# Minibinder edits against a bacterial GNAT acetyltransferase

An isoleucine on a short helix of the target, a bacterial GNAT-family acetyltransferase, lay against two helices of the starting 64-residue minibinder. Around it, the site took in neighbouring loops and a strand surface.

Target: MIRKAVLDDIDLIEDTYNEHFKYEIEHEAYTVFKKGVYPTRADAERAINLKTMFVYEENRSIGGSIIIDKVQPTEYADIPWKGNFSKDEVMVIHLLMVRPSMSGKGIATLLIGYAVELAKTYNCKTLRLDTGSQNIPAVSLYKKNGFEIVASAPKKVGDVIAHKNHLYLERVL

Starting binder: MSREKIRRYLRSALEAIRAEKNGDFERFSEFVDRYPDDKDYLRLYQIVHAMTDEERERLRRLLS

Computed backbone of the complex, before any changes:
């Protein structure tokens, strides 16, 4: 079930981050996420306190998490989005993470679907996100969920490592 | 993995990156949909993506 995260979830959410980092050590890394930089336990705590983090819970375990809010990274101002929407009309997806041991269960699709319904509840007109251009699995996932690529442009993600390009994706509701 | 499959995967990665840099996202999406869960392709894609423009051009000539 998908629900708003609470502070009591913090250890389980951190476990999902640590499982992801371990997976990328043992396999090819295709995200820009980096242990010790982003995401961290503090990032999750901040989002929980802001009431913008949501989790997929199954059998008292957390299989994935997502941040959904109206905070657009500053570089979004330079992206040729599909429509000229006001800040209040735009919902943003950040930090979608699925526990690798629970991959293939459609958890990411469920979390994205929750973000779409939340955006409609807030009367938003569009959803926006960005992901590393090398992250082919994420691009495929978002495309299957009605997102379209609108730009490729450089970005720093929540660490000190500059990335060549991110893809910027939008789903007009 | 066979030499032919490696060459096919490398060509696909090179063309996807070219499409992305040219802003041809429809063509890029075609390549994304071709091998989305193939771990061998995704590994080769990461390698080609990490190259400089000059390195990718040399690879393209070697594959021609």
């Amino acid at each position: 079930m998908i629900r708003k995260a609470v502070l009591d979830d913090i250890d389980l959410i951190e476990d999902t981050y640590n499982e992801h980092f371990k997976y990328e050590i043992e396999h090819e890394a295709y995200t820009v996420f980096k242990k010790g930089v982003y995401p961290t336990r503090a990032d999750a705590e901040r989002a929980i306190n802001l009431k913008t983090m949501f989790v997929y819970e199954e059998n008292r375990s957390i299989g994935g998490s997502i941040i959904i809010d109206k905070v657009q990274p500053t570089e979004y101002a330079d992206i040729p989005w599909k429509g000229n929407f006001s800040k209040d009309e735009v919902m943003v997806i950040h930090l979608l993470m699925v526990r690798p041991s629970m991959s293939g269960k459609g958890i990411a699709t469920l979390l994205i679907g929750y973000a779409v319904e939340l955006a409609k509840t807030y009367n938003c007109k569009t959803l926006r996100l960005d992901t590393g251009s090398q992250n082919i699995p994420a691009v495929s996932l978002y495309k299957k969920n009605g997102f379209e690529i609108v730009a490729s442009a450089p970005k720093k993600v929540g660490d000190v490592i500059a990335h060549k390009n991110h893809l910027y994706l939008e789903r007009v509701l | 993995m066979s030499r032919e499959k490696i060459r096919r995967y490398l060509r696909s990665a090179l063309e996807a990156i070219r499409a992305e840099k040219n802003g041809d996202f429809e063509r890029f999406s075609e390549f994304v949909d071709r091998y989305p869960d193939d771990k061998d392709y995704l590994r080769l894609y990461q390698i080609v993506h990490a190259m400089t423009d000059e390195e990718r051009e040399r690879l393209r000539r070697l594959l021609s």

All structures and binding outcomes here were computed, and none was measured.

At the start, binder helix 1 reached target S133 and S152. Helix 2 covered target I149 to S152 and the helix carrying I136 and K143, while helix 3 met I136 and the loops holding Y30 and Q134. Each round edited the working design, the best binder up to that point.

## Round 1: E20->M

The E20->M variant was predicted to bind more strongly than the starting design. On helix 1, glutamate had hydrogen-bonded to target S133 and S152 and touched L167. Methionine packed against these and N165, while binder Y45 gained a hydrogen bond to the S133 backbone. A flexible, uncharged chain probably suited this partly enclosed spot better. The edit joined the working design.

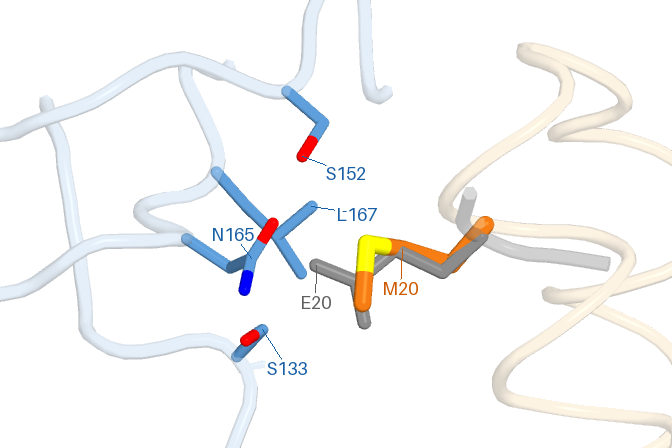
E20->M beside target S133, S152, N165 and L167, with the old side chain gray, the new one orange and target residues blue. Throughout, dashed lines are the polar contacts of just the one model drawn; the text counts only contacts that most of the models share.

## Round 2: S29->N

S29->N was expected to come out level with the working design. Serine on helix 2 rested against target K143, and asparagine added a hydrogen bond to it. Competition from water may have made that bond worth little. S29 stayed.

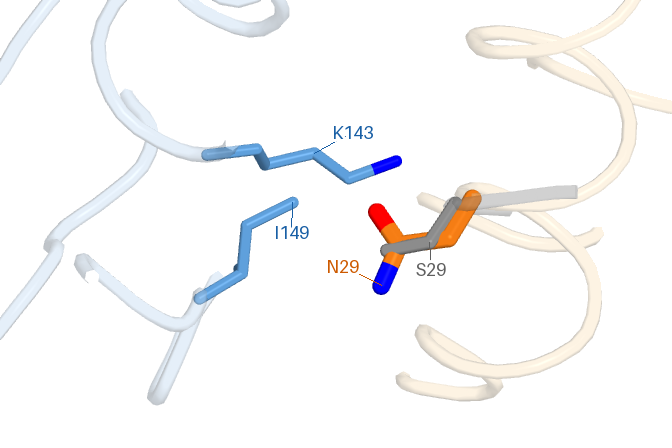
S29->N with target K143 and I149.

## Round 3: K21->L

With K21->L in place, the modelled binder fell far below the working design. The helix 1 lysine had only grazed target N165, yet the leucine variant could not be placed reliably on the target. So light a contact did not explain the drop. K21 stayed.

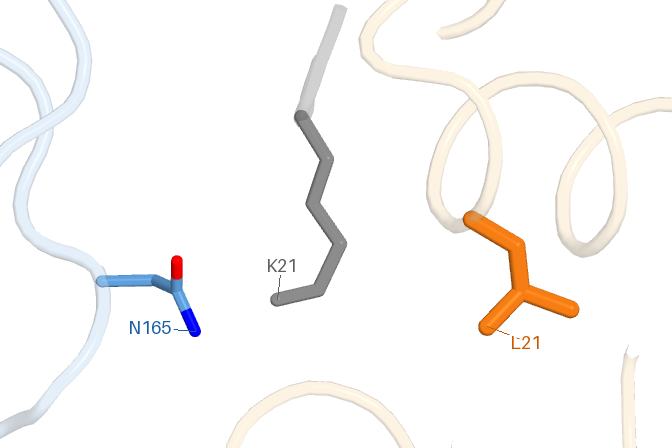
K21->L near target N165, with the variant laid onto the earlier pose.

## Round 4: F28->L

Predicted affinity was essentially unaltered by F28->L. Like phenylalanine, leucine on helix 2 packed against target I149 and L167, suggesting that this hydrophobic patch did not need a ring. Binder S29 gained a hydrogen bond to target K143, while M20 left target S152 and N165. F28 stayed.

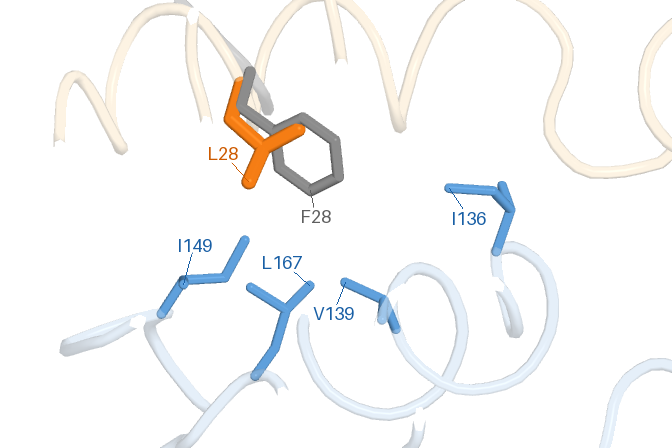
F28->L with target I136, V139, I149 and L167.

## Round 5: Y45->F

Set against the working design, Y45->F was a weaker binder in the prediction. The helix 3 ring still lay against target Q134 and I136, but removing the hydroxyl removed its hydrogen bond to the target S133 backbone, the likely cost. Binder M20 also left target S152. Y45 stayed.

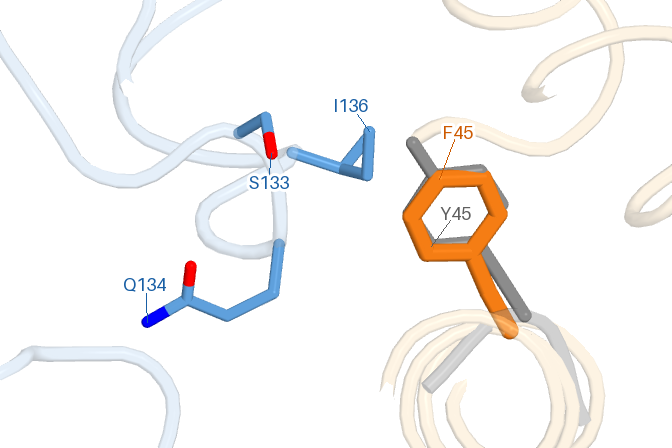
Y45->F with target S133, Q134 and I136.

## Round 6: Q46->W

Q46->W was expected to finish level with the working design. Glutamine on helix 3 had touched target Y30 and hydrogen-bonded to the A29 backbone. Tryptophan spread over target E28, Y30 and Q134 and bonded to the Q134 backbone instead. Binder L42 lost its packing on target Y30, and H49 its packing on S133, perhaps offsetting the gain. Q46 stayed.

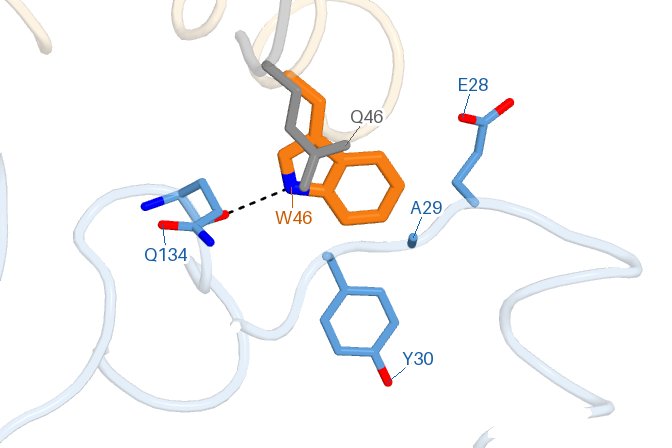
Q46->W with target E28, A29, Y30 and Q134.

## Round 7: F28->Y

With F28->Y, the binder was predicted to underperform the working design. Tyrosine kept the packing on target I149 and L167 and hydrogen-bonded to the S133 backbone, but binder H49 stopped packing on that serine. The hydroxyl may have crowded the patch or been costly to bury. The edit was dropped.

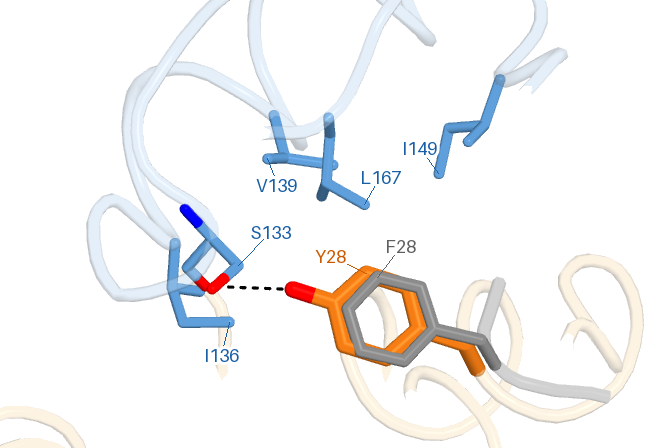
F28->Y with target S133, I136, V139, I149 and L167.

## Round 8: Q46->I

Predicted affinity was severely compromised by Q46->I. Isoleucine kept no steady hold on the target, giving up A29 and Y30. Binder L42 left target I136 and P137, while binder F31 and D38 met I136, indicating a shifted pose. A short, beta-branched chain may have been unable to reach the loops. The edit was dropped.

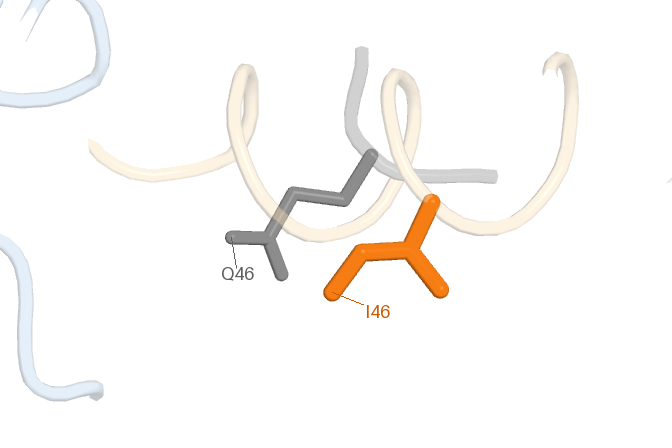
Q46->I, with the old binder laid onto the new pose and no target residue close enough to draw.

## Round 9: H49->K

The H49->K variant was modelled as a far weaker binder than the working design. Lysine on helix 3 reproduced histidine's hydrogen bond to target S133 and its packing on S133 and Q134, although binder M20 left target S152. These contacts did not account for so large a loss; the added charge or missing ring may have mattered. H49 stayed.

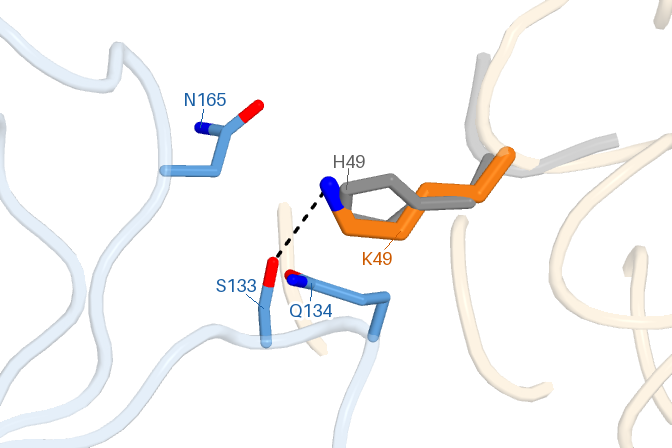
H49->K with target S133, Q134 and N165.

## Round 10: Y45->M

Y45->M was expected to land far behind the working design. Methionine held target I136 but lost Q134 and the S133 backbone bond. The pose shifted: binder M20 left target S152 and N165, F28 left target L167, and binder D37 formed a salt bridge with target K144. Tyrosine had apparently helped seat the whole binder, and it stayed.

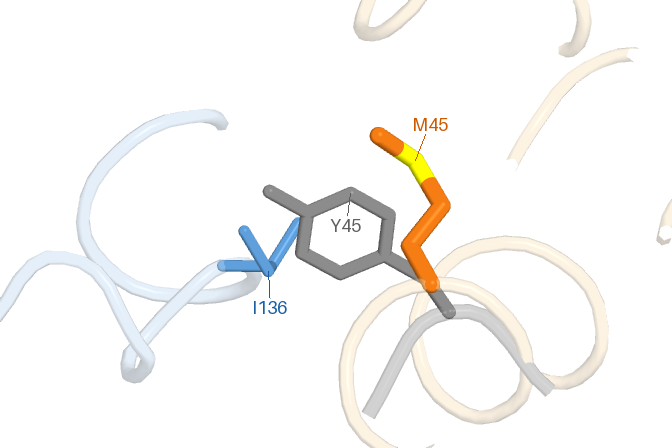
Y45->M near target I136, with the old binder laid onto the new pose.

## Round 11: P36->A

With P36->A in place, the binder was predicted to outperform the working design. Proline, in the loop after helix 2, had no steady target contact. Alanine just brushed target I136, P137 and S140, and binder V32 gained packing on target K143. Freeing the backbone from proline's ring may have let helix 2 settle. The working design became E20->M + P36->A.

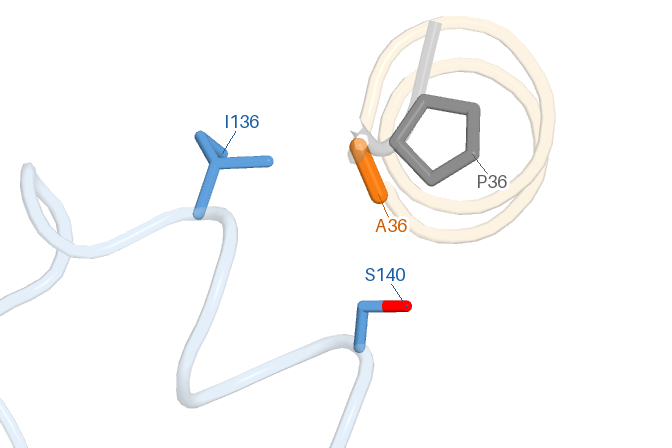
P36->A with target I136 and S140.

## Round 12: S29->M

Computed affinity was about the same after S29->M. Methionine reached beyond target K143 to V139 and I149, but binder V32 lost K143. The extra hydrophobic packing seemed to be a trade between neighbours, and S29 stayed.

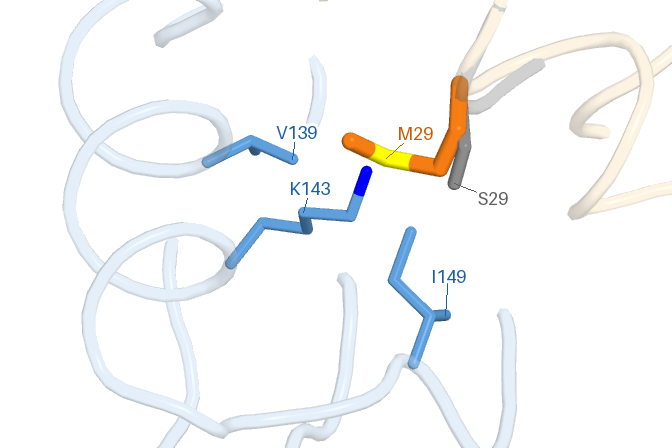
S29->M with target V139, K143 and I149.

## Round 13: Q46->F

The Q46->F variant was a predicted equal of the working design. Glutamine by now touched target Y30 and Q134 and hydrogen-bonded to the Q134 backbone. Phenylalanine gave up that bond but covered target E28, A29, Y30 and Q134. As with tryptophan, a broad ring appeared to be an adequate substitute. Q46 stayed.

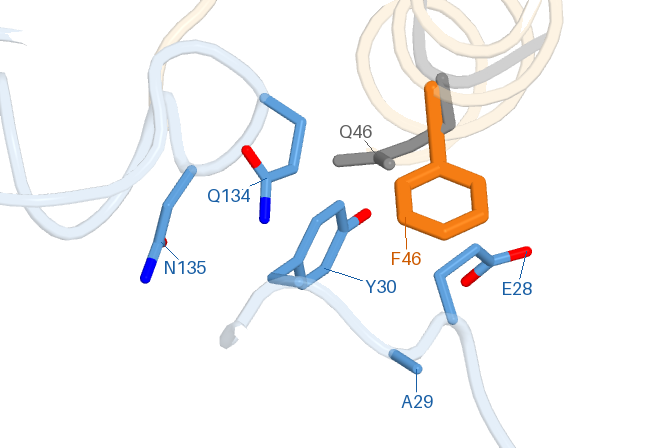
Q46->F with target E28, A29, Y30, Q134 and N135.

## Round 14: L42->F

L42->F was expected to trail the working design. Both side chains on helix 3 packed against target Y30, I136 and P137, so the contacts left the loss unexplained. The larger, rigid ring may have fitted less comfortably. L42 stayed.

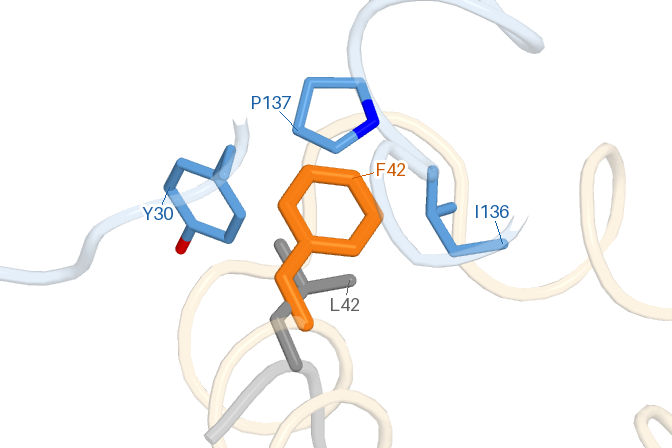
L42->F with target Y30, I136 and P137.

## Round 15: F28->W

With F28->W, modelled binding fell far short of the working design. Tryptophan added target V139 to phenylalanine's contacts with I136, I149 and L167. However, binder V32 left target V139 and K143, and S29 exchanged packing on K143 for a hydrogen bond. The bulky indole probably displaced its helix 2 neighbours. F28 stayed.

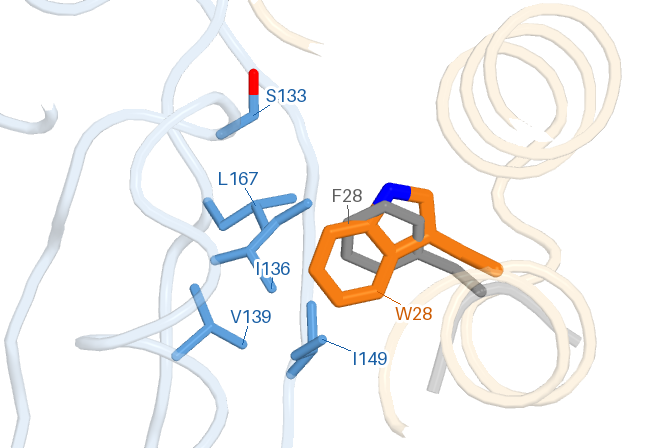
F28->W with target S133, I136, V139, I149 and L167.

## Round 16: N22->S

Predicted affinity was effectively unchanged by N22->S. Neither small polar residue at this helix 1 position made steady contact with the target, which fitted the outcome. N22 stayed.

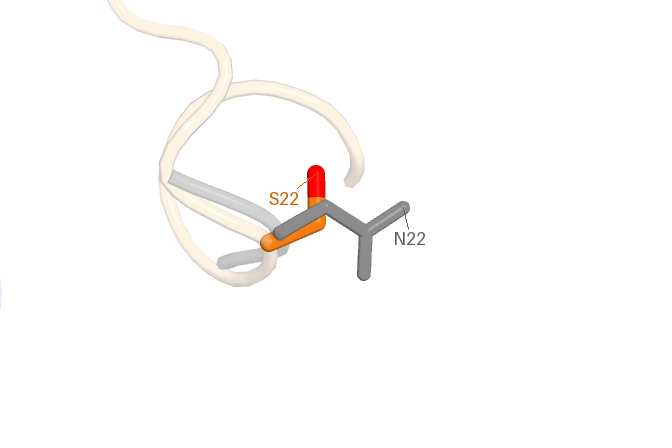
N22->S, with no target residue close enough to draw.

## Round 17: K21->S

The K21->S variant was computed to be equivalent to the working design. Lysine now hydrogen-bonded to target N165, whereas serine made no lasting contact. The bond therefore seemed dispensable, and leucine's earlier result probably reflected something about leucine itself. K21 stayed.

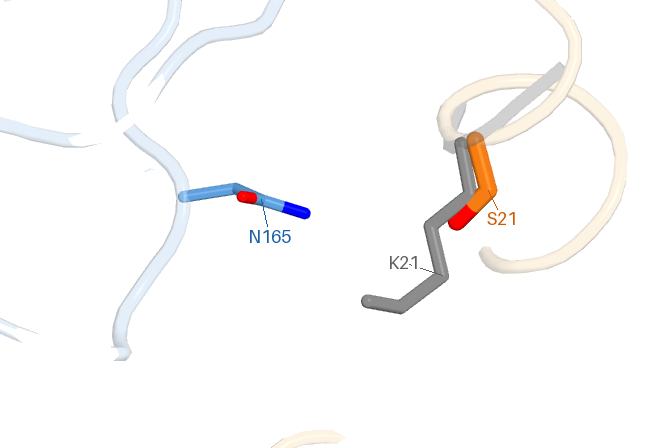
K21->S near target N165.

## Round 18: Y45->R

Y45->R was expected to come out behind the working design. Arginine retained target I136 but lost Q134 and the S133 backbone bond, and binder H49 also lost its hydrogen bond to S133. A flexible, charged chain apparently could not replace the hydroxyl-bearing ring. Y45 stayed.

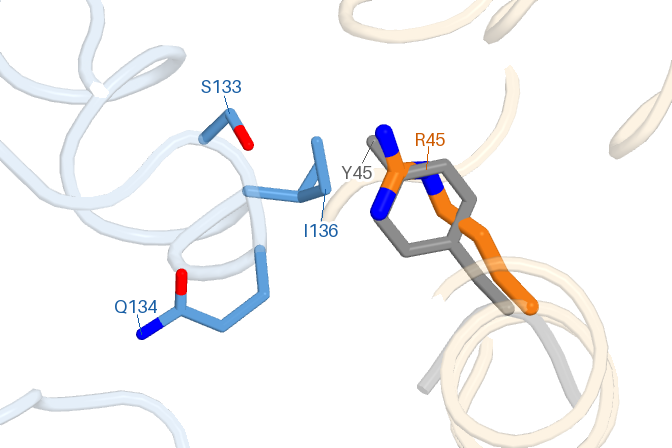
Y45->R with target S133, Q134 and I136.

## The final design

The best design overall carried E20->M + P36->A. It was predicted to bind far better than the start, with a confidently modelled interface.

Final binder: MSREKIRRYLRSALEAIRAMKNGDFERFSEFVDRYADDKDYLRLYQIVHAMTDEERERLRRLLS

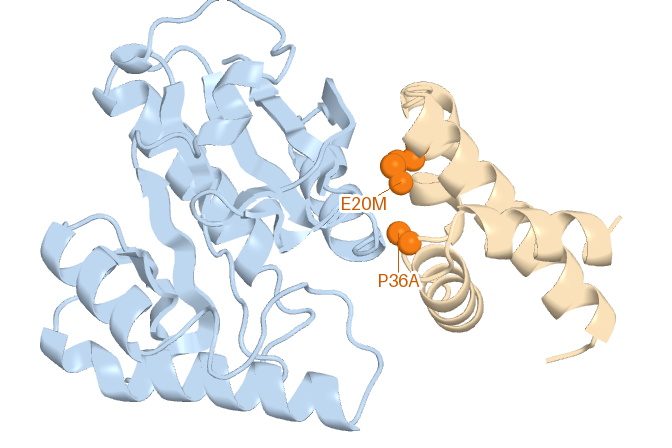
The final complex, with the target pale blue, the binder pale orange and the side chains of E20->M + P36->A as orange spheres.

## What this target wants

The predictions favored moderately sized hydrophobic side chains over target I136, I149 and L167: methionine at binder position 20, phenylalanine or leucine at 28, and leucine at 42. Binder F25 and V32 added packing and D33 formed a salt bridge with target K143, though none of these was edited. At target S133 and Q134, the models preferred binder Y45, with its hydrogen bond to the S133 backbone, and H49. Alanine was favored over proline at loop position 36.

Binder position 46 accepted glutamine or a broad aromatic ring, and positions 22 and 29 tolerated the edits tried. The predictions argued against enlarging F28 or L42, replacing Y45, and placing lysine at 49, isoleucine at 46 or leucine at 21. Extra contacts alone did not reliably improve predicted binding, particularly when neighbouring residues lost theirs.